Nanobody substitutions against a clostridial stress-response A/B barrel protein

The target was a stress-response A/B barrel domain-containing protein from Clostridia, possibly a single domain of it.

Target sequence: MTHHIIVKFLDTVSNKEELISQIDVLFSHATEIPGIQHVQTFSSCIDRANRYDLMIKMVFEPEILNVWDSSELHKKWKDDFGKYLAAKTIFDC

Starting nanobody, numbered sequentially along the chain: QVQLVESGGGLVQPGGSLRLSCVDSRSSFGYYSANWYRQAPGKERELVAALGLFGKATYADSVKGRFTISRDNAKNTVYLQMRDLKPEDTAVYYCNLESYSLSVKNPWGQGTQVTVSS

Predicted starting complex, target first:
């Protein structure tokens, strides 16, 4: 399956590009977690209404979702970046 | 700009100790894994110590028990504490920050010379 984390930053965030860079570097380590096959981050390229700021794509089998949820990387993601998010949406396909 | 600076090398007698430092100015510093390499004259650069993002340290067999890698994310600094130094530890020491990101480049610094001699 392909797991998508899609986020919008708070309007109070002054340096969105810096956050995106930090998130990209953090998530790049996700393939070190057994069962995570691929990870890639995508910044939004169109500045118009109804756009989010960043999408994180990960490829793994559905049974790996619990491994991801309990991982130290997932905890660090929430701990370090949760406070900057206005919205977060998950899409699995 | 990426600016990675190694320091703390020098001349030391066999059995001595040194602590190497590596400083990176980027705000993303805490999200890289960290490594120390060394290169002696006429030899290829070899991995000496690695520190994973969540604190797992691994060492080359030749330095295990004598060297300790650590980091201080508040100071954007990686350390290599070297103890019981031997002549064969003589090399230029390089630190390197790693990730699997395709969009980030991590060039080598100039390194710091360690010389172990009687």
């Amino acid at each position: 399956m392909t797991h998508h984390i899609i986020v919008k930053f708070l309007d109070t965030v002054s340096n969105k590009e810096e956050l995106i860079s930090q998130i990209d570097v953090l998530f790049s380590h996700a393939t070190e977690i057994p069962g995570i096959q691929h990870v890639q981050t995508f910044s939004s390229c169109i500045d118009r209404a109804n756009r989010y700021d960043l999408m994180i794509k990960m490829v793994f089998e559905p049974e790996i979702l619990n491994v991801w949820d309990s991982s130290e990387l997932h905890k660090k993601w929430k701990d370090d970046f949760g406070k900057y998010l206005a919205a977060k949406t998950i899409f699995d396909c | 700009q990426v600016q990675l600076v190694e320091s703390g090398g020098g001349l030391v007698q066999p059995g001595g100790s040194l602590r190497l430092s590596c400083v990176d100015s980027r705000s993303s510093f805490g999200y890289y894994s960290a490594n120390w390499y060394r290169q002696a004259p006429g030899k290829e650069r070899e991995l000496v110590a690695a520190l994973g993002l969540f604190g797992k340290a691994t060492y080359a067999d030749s330095v295990k028990g004598r060297f300790t890698i650590s980091r201080d994310n508040a100071k954007n600094t990686v350390y290599l504490q070297m103890r019981d130094l031997k002549p064969e530890d003589t090399a230029v020491y390089y630190c390197n920050l790693e990730s699997y990101s395709l969009s980030v480049k991590n060039p080598w610094g100039q390194g710091t010379q360690v010389t172990v001699s009687s």

All structures and binding changes described here were computed by a predictive model, not measured.

The first trial was S33E+F54S. Binder Ser33 in CDR1 grazed target His29, while Phe54 in CDR2 packed against target Glu72, Leu73 and Lys76. The pair was predicted to be strongly deleterious, and the model could not place the binder reliably. Losing the ring or introducing a charge may have been responsible.

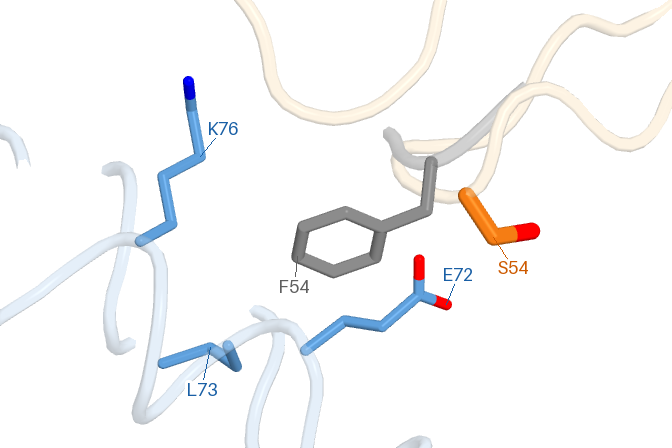
F54S overlaid on the earlier pose near target Glu72, Leu73 and Lys76, with the old side chain gray, the new one orange and target residues blue. These views use one predicted model apiece and draw its polar contacts as dashes; the text counts only contacts that most of the models share.

Next came S28T+S33A+F54Y+Y100G. Besides positions 33 and 54, this altered binder Ser28, which rested on target Gln22, and Tyr100 in CDR3, which lay against target Ser28, His29 and Glu32 and hydrogen-bonded to Ser28 and Glu32. The prediction was strongly deleterious, with no dependable pose. Glycine removed a broad contact surface, though any of the four substitutions could have contributed.

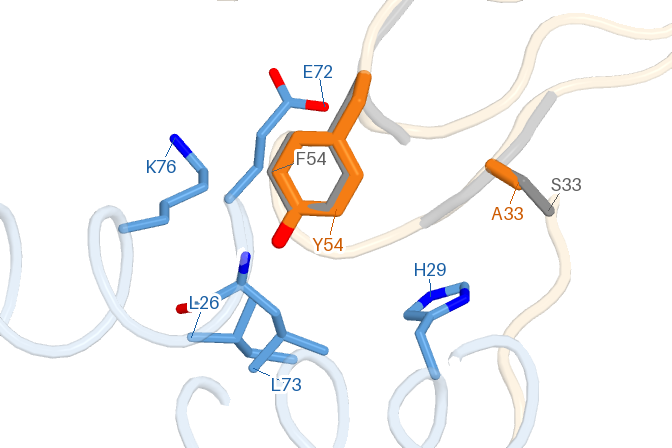
F54Y and S33A overlaid on the earlier pose near target His29, Leu73 and Lys76.

In G30S+L53F, binder Gly30 had only brushed target Lys76, and Leu53 in CDR2 had packed on target His29 alone. The combination was predicted to be beneficial and became the running best. Ser30 hydrogen-bonded to Lys76, and Phe53 reached target Leu26, His29, Leu73 and Lys76, apparently filling space between helices that leucine left open. Binder Phe54 gained target Glu32 and Ile33, while binder Ser27 lost its hydrogen bonds to target Glu18 and Gln22.

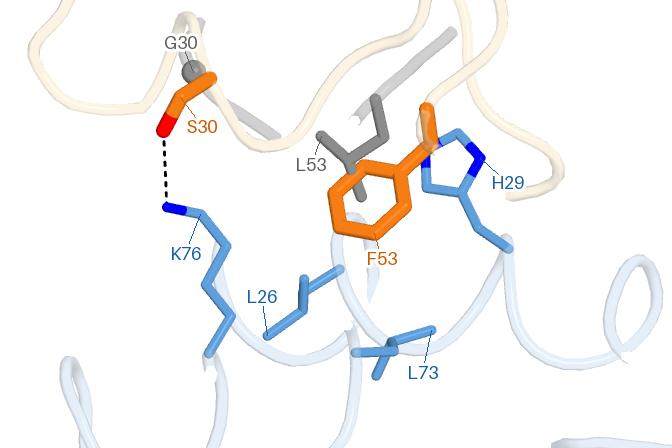
L53F and G30S with target Leu26, His29, Leu73 and Lys76.

S27G+S30H replaced binder Ser27, now only skimming target Gln22, and Ser30, the partner of target Lys76. It was predicted to be deleterious. Gly27 made no lasting contact, and His30 merely grazed target Lys76 and Asp80. The lost hydrogen bond was a plausible cause, as was extra loop flexibility from glycine.

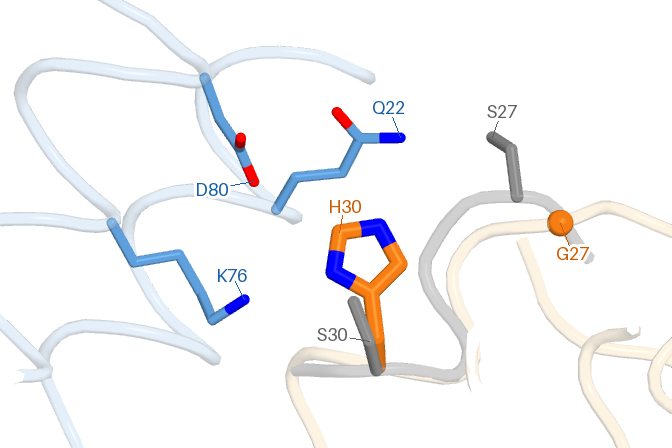
S30H and S27G with target Gln22, Lys76 and Asp80.

F29L+Y31L+A57I+S103R spanned all three CDRs. Binder Phe29 and Ala57 had no consistent target contact, and Ser103 lightly touched target Asp24. Binder Tyr31 packed on target Gln22, Leu26, Lys76, Asp80 and Phe81, bonding to Asp80 and, through its backbone, to His29. Predicted to be beneficial, the set became the running best. Leu31 kept Gln22, Leu26, Phe81 and the backbone bond, while Leu29 and Ile57 stayed off the target. Arg103 formed a salt bridge with Asp24 and hydrogen bonds to target Thr41 and Ser43. Its long, charged side chain, linking a helix to a strand, was the likeliest source of the gain, although it was not tested alone.

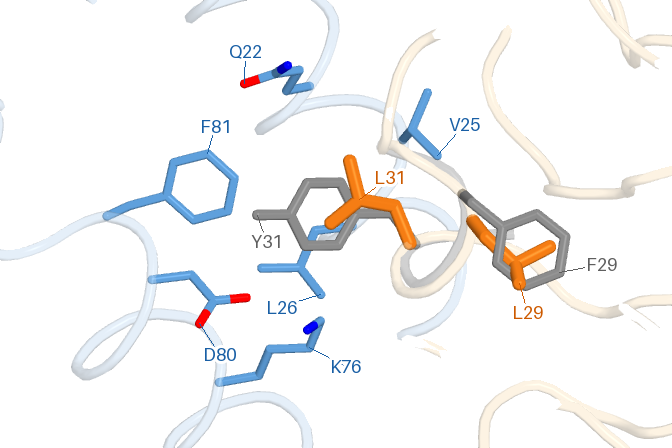
Y31L and F29L with target Gln22, Leu26, Asp80 and Phe81.

S28I+Y32W changed binder Ser28, by now away from the target, and Tyr32, which packed on target Val25. This was predicted to be beneficial and was carried forward as the running best. Ile28 made no persistent contact, Trp32 still lay on Val25, and binder Leu31 gained target Lys76. The larger ring may have covered the valine better, but the contacts explained little.

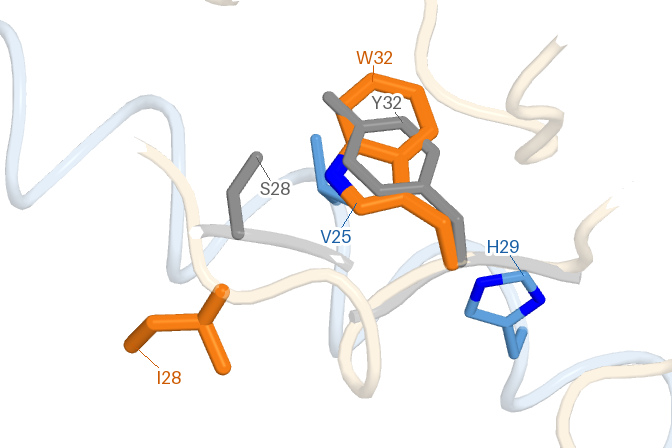
Y32W and S28I with target Val25 and His29.

In R26Y+R103K, binder Arg26 had grazed target Glu18, and Arg103 had packed on target Ile20, Asp24 and Thr41, with its salt bridge to Asp24 and hydrogen bonds to Thr41. The predicted effect was neutral, so the running best stood. Tyr26 brushed target Gln22. Lys103 kept the Thr41 bonds and Asp24 packing without the salt bridge, suggesting that reach and hydrogen bonding mattered more than that ion pair.

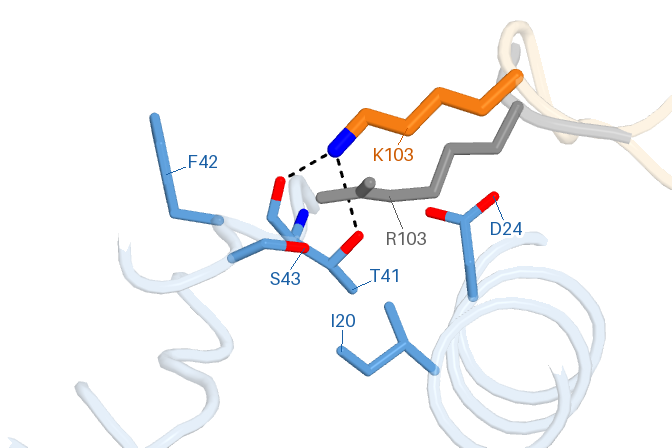
R103K with target Ile20, Asp24 and Thr41.

F54Y+S99T enlarged binder Phe54, which sat against target His29, Glu32, Ile33 and Leu73, and Ser99, which skimmed target Val25, Ser28 and His29. These small additions were predicted to be strongly deleterious. Tyr54 gained a hydrogen bond to the His29 backbone, and Thr99 bonded to Ser28 and the Val25 backbone. However, binder Ser101 lost its Val25 packing and its backbone bond to target Ser28, so the branched threonine may have displaced CDR3.

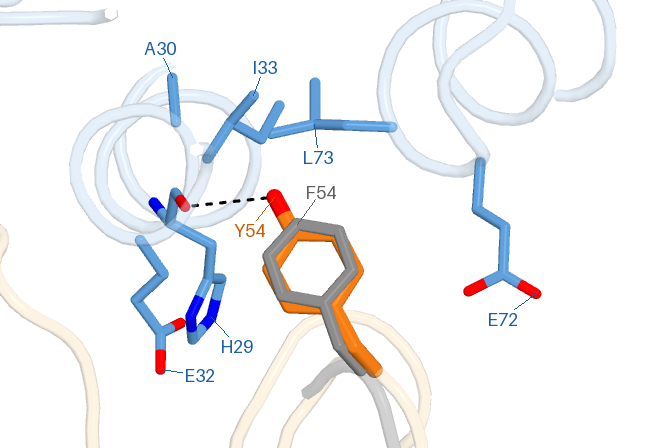
F54Y with target His29, Glu32, Ile33 and Leu73.

W32Y+F53M+E98I+S99V altered binder Trp32 on target Val25, Phe53 between the target helices, Glu98 at the edge of target His29, and the lightly engaged Ser99. The model predicted a strongly deleterious effect and gave no trustworthy pose. Shrinking two aromatic residues while adding branched ones to CDR3 may have spoiled the fit.

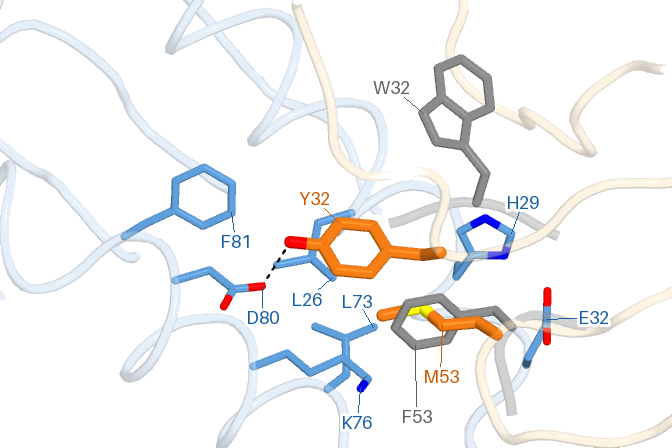
F53M and W32Y with target Leu26, His29, Leu73 and Lys76.

S99H+Y100Q replaced binder Ser99, close to target Val25, and Tyr100, spread over target Ser28, His29 and Glu32. It was predicted to be strongly deleterious. His99 packed on Val25, but Gln100 kept only the backbone bond to Ser28, and binder Leu31 lost target Gln22, Leu26 and His29. Loss of the ring or crowding at position 99 seemed to have shifted the wider interface.

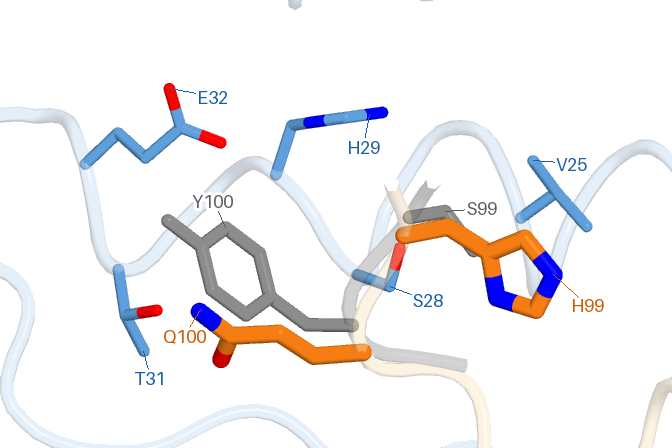
Y100Q and S99H with target Val25, Ser28, His29 and Glu32.

R26F+S30D+F54Y+S101A involved binder Arg26 near target Glu18, Ser30 on target Lys76, Phe54 by target Leu73, and Ser101, which packed on target Val25 and bonded to target Asp24 and Ser28. Together they were predicted to be deleterious. Asp30 formed a salt bridge with Lys76 but sat near target Asp80, where repulsion may have offset it. Ala101 lost the Asp24 hydrogen bond, Tyr54 bonded to the target His29 backbone but left Leu73, and Phe26 made no stable contact.

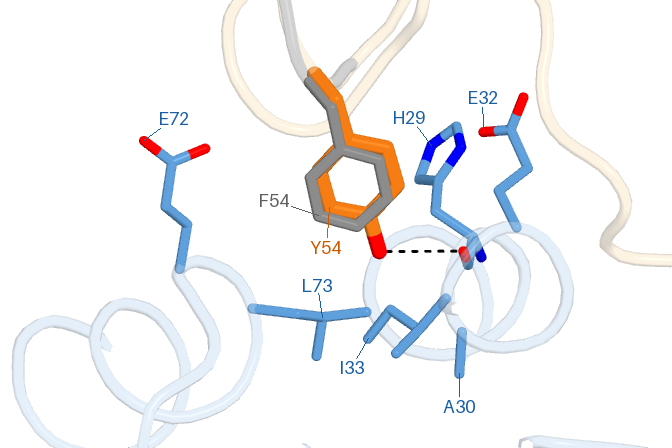
F54Y with target His29, Glu32, Ile33 and Leu73.

Y100R+S101L changed the two CDR3 residues whose backbones bonded to target Ser28, with Tyr100 also covering target His29 and Ser101 bonding to target Asp24. The outcome was predicted to be strongly deleterious. Arg100 lost His29, Leu101 lost both serine hydrogen bonds, and binder Arg103 lost its bonds to target Thr41. Leucine was probably too bulky and nonpolar for this spot.

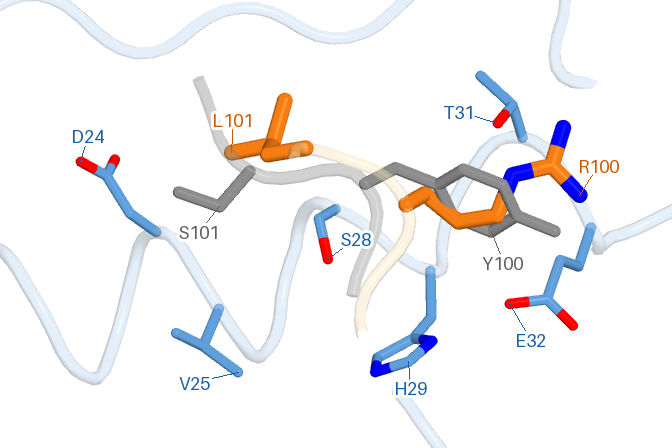
Y100R and S101L with target Asp24, Ser28, His29 and Glu32.

I28S+F53L restored two starting residues in place of binder Ile28, which had no regular target contact, and Phe53, which touched target Leu26, His29, Leu73 and Lys76. The reversion was predicted to be deleterious. Ser28 stayed off the target, Leu53 reached only His29, and binder Phe54 moved from target Glu32 toward Glu72. The ring at 53 thus appeared to position its neighbor too.

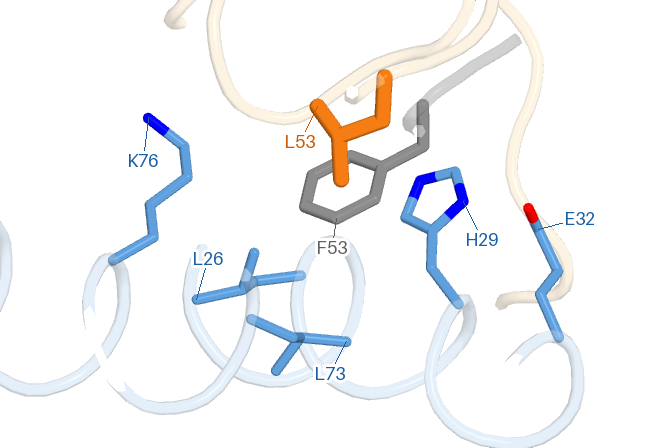
F53L with target Leu26, His29, Leu73 and Lys76.

F53L+R103S combined the same substitution with removal of binder Arg103 from target Ile20, Asp24 and Thr41. It too was predicted to be deleterious. Leu53 again kept only target His29, and Ser103 just brushed Asp24, presumably being too short to reach the strand.

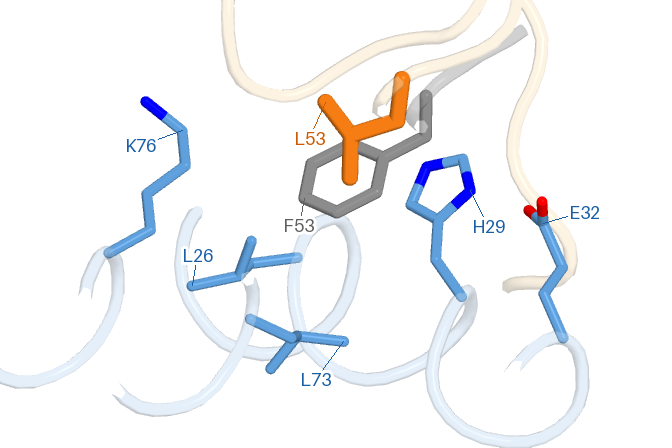
F53L with target His29, Glu32 and Leu73.

F53L+S101G paired it with loss of the binder serine side chain that contacted target Asp24 and Val25. Here the prediction was strongly deleterious. Leu53 behaved as before, and Gly101 kept only the backbone bond to target Ser28. The larger drop than in the other F53L trials suggested that Ser101 helped anchor CDR3.

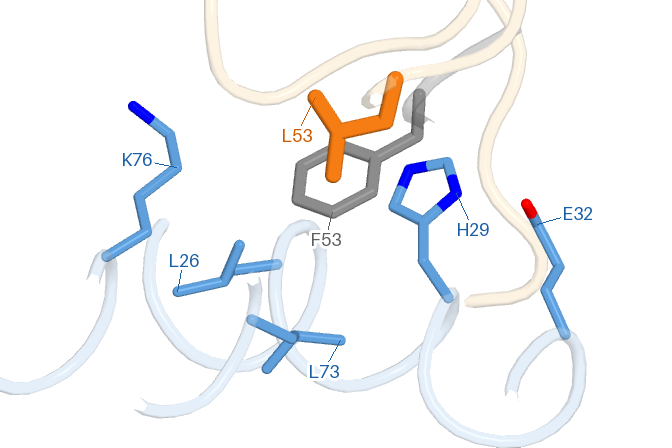
F53L with target Leu26, His29, Glu32 and Lys76.

S30L+L31S+F54P+S101Q replaced four contacting binder residues: Ser30 on target Lys76, Leu31 on target Gln22, Leu26, Lys76 and Phe81, Phe54 by target Ile33 and Leu73, and Ser101 on target Asp24. It was predicted to be strongly deleterious, and the binder could not be placed with confidence. Polar and hydrophobic contacts were disturbed together, so no single cause could be assigned.

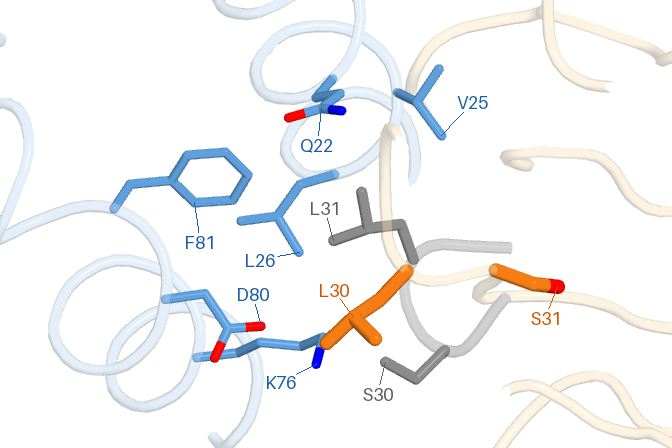
L31S and S30L overlaid on the earlier pose near target Gln22, Leu26, Lys76 and Phe81.

The best design overall carried S28I+F29L+G30S+Y31L+Y32W+L53F+A57I+S103R. It was predicted to bind far better than the start, with a confidently modelled interface.

Final sequence: QVQLVESGGGLVQPGGSLRLSCVDSRSILSLWSANWYRQAPGKERELVAALGFFGKITYADSVKGRFTISRDNAKNTVYLQMRDLKPEDTAVYYCNLESYSLRVKNPWGQGTQVTVSS

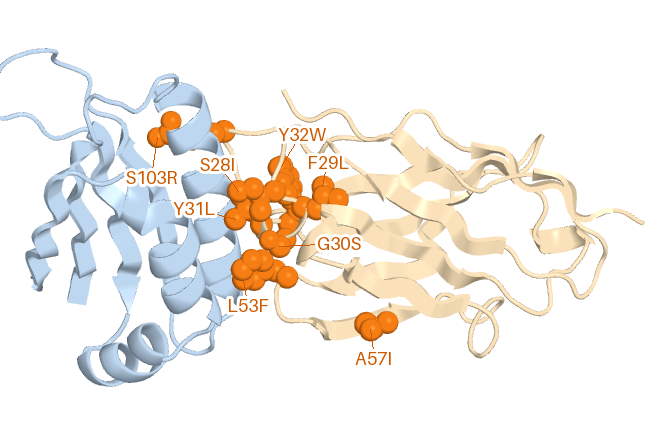
The final complex, with the target pale blue, the binder pale orange and substituted side chains as orange spheres.

Although substitutions were always tested in groups, the predictions favored hydrophobic coverage of the target helices: leucine at binder position 31 against Leu26 and Phe81, tryptophan at 32 on Val25, phenylalanines at 53 and 54 around His29 and Leu73, and tyrosine at 100 over Ser28, His29 and Glu32. They also favored serines at binder positions 30 and 101, bonding to target Lys76 and Asp24, and a long basic residue at 103 reaching target Asp24 and Thr41. Designs fared worse in the model when they lost the ring at 53, 54 or 100, had tyrosine at 54, enlarged Ser99, replaced Ser101, or put an acid at 30 beside target Asp80. New hydrogen bonds did not rescue variants that disturbed the existing contacts.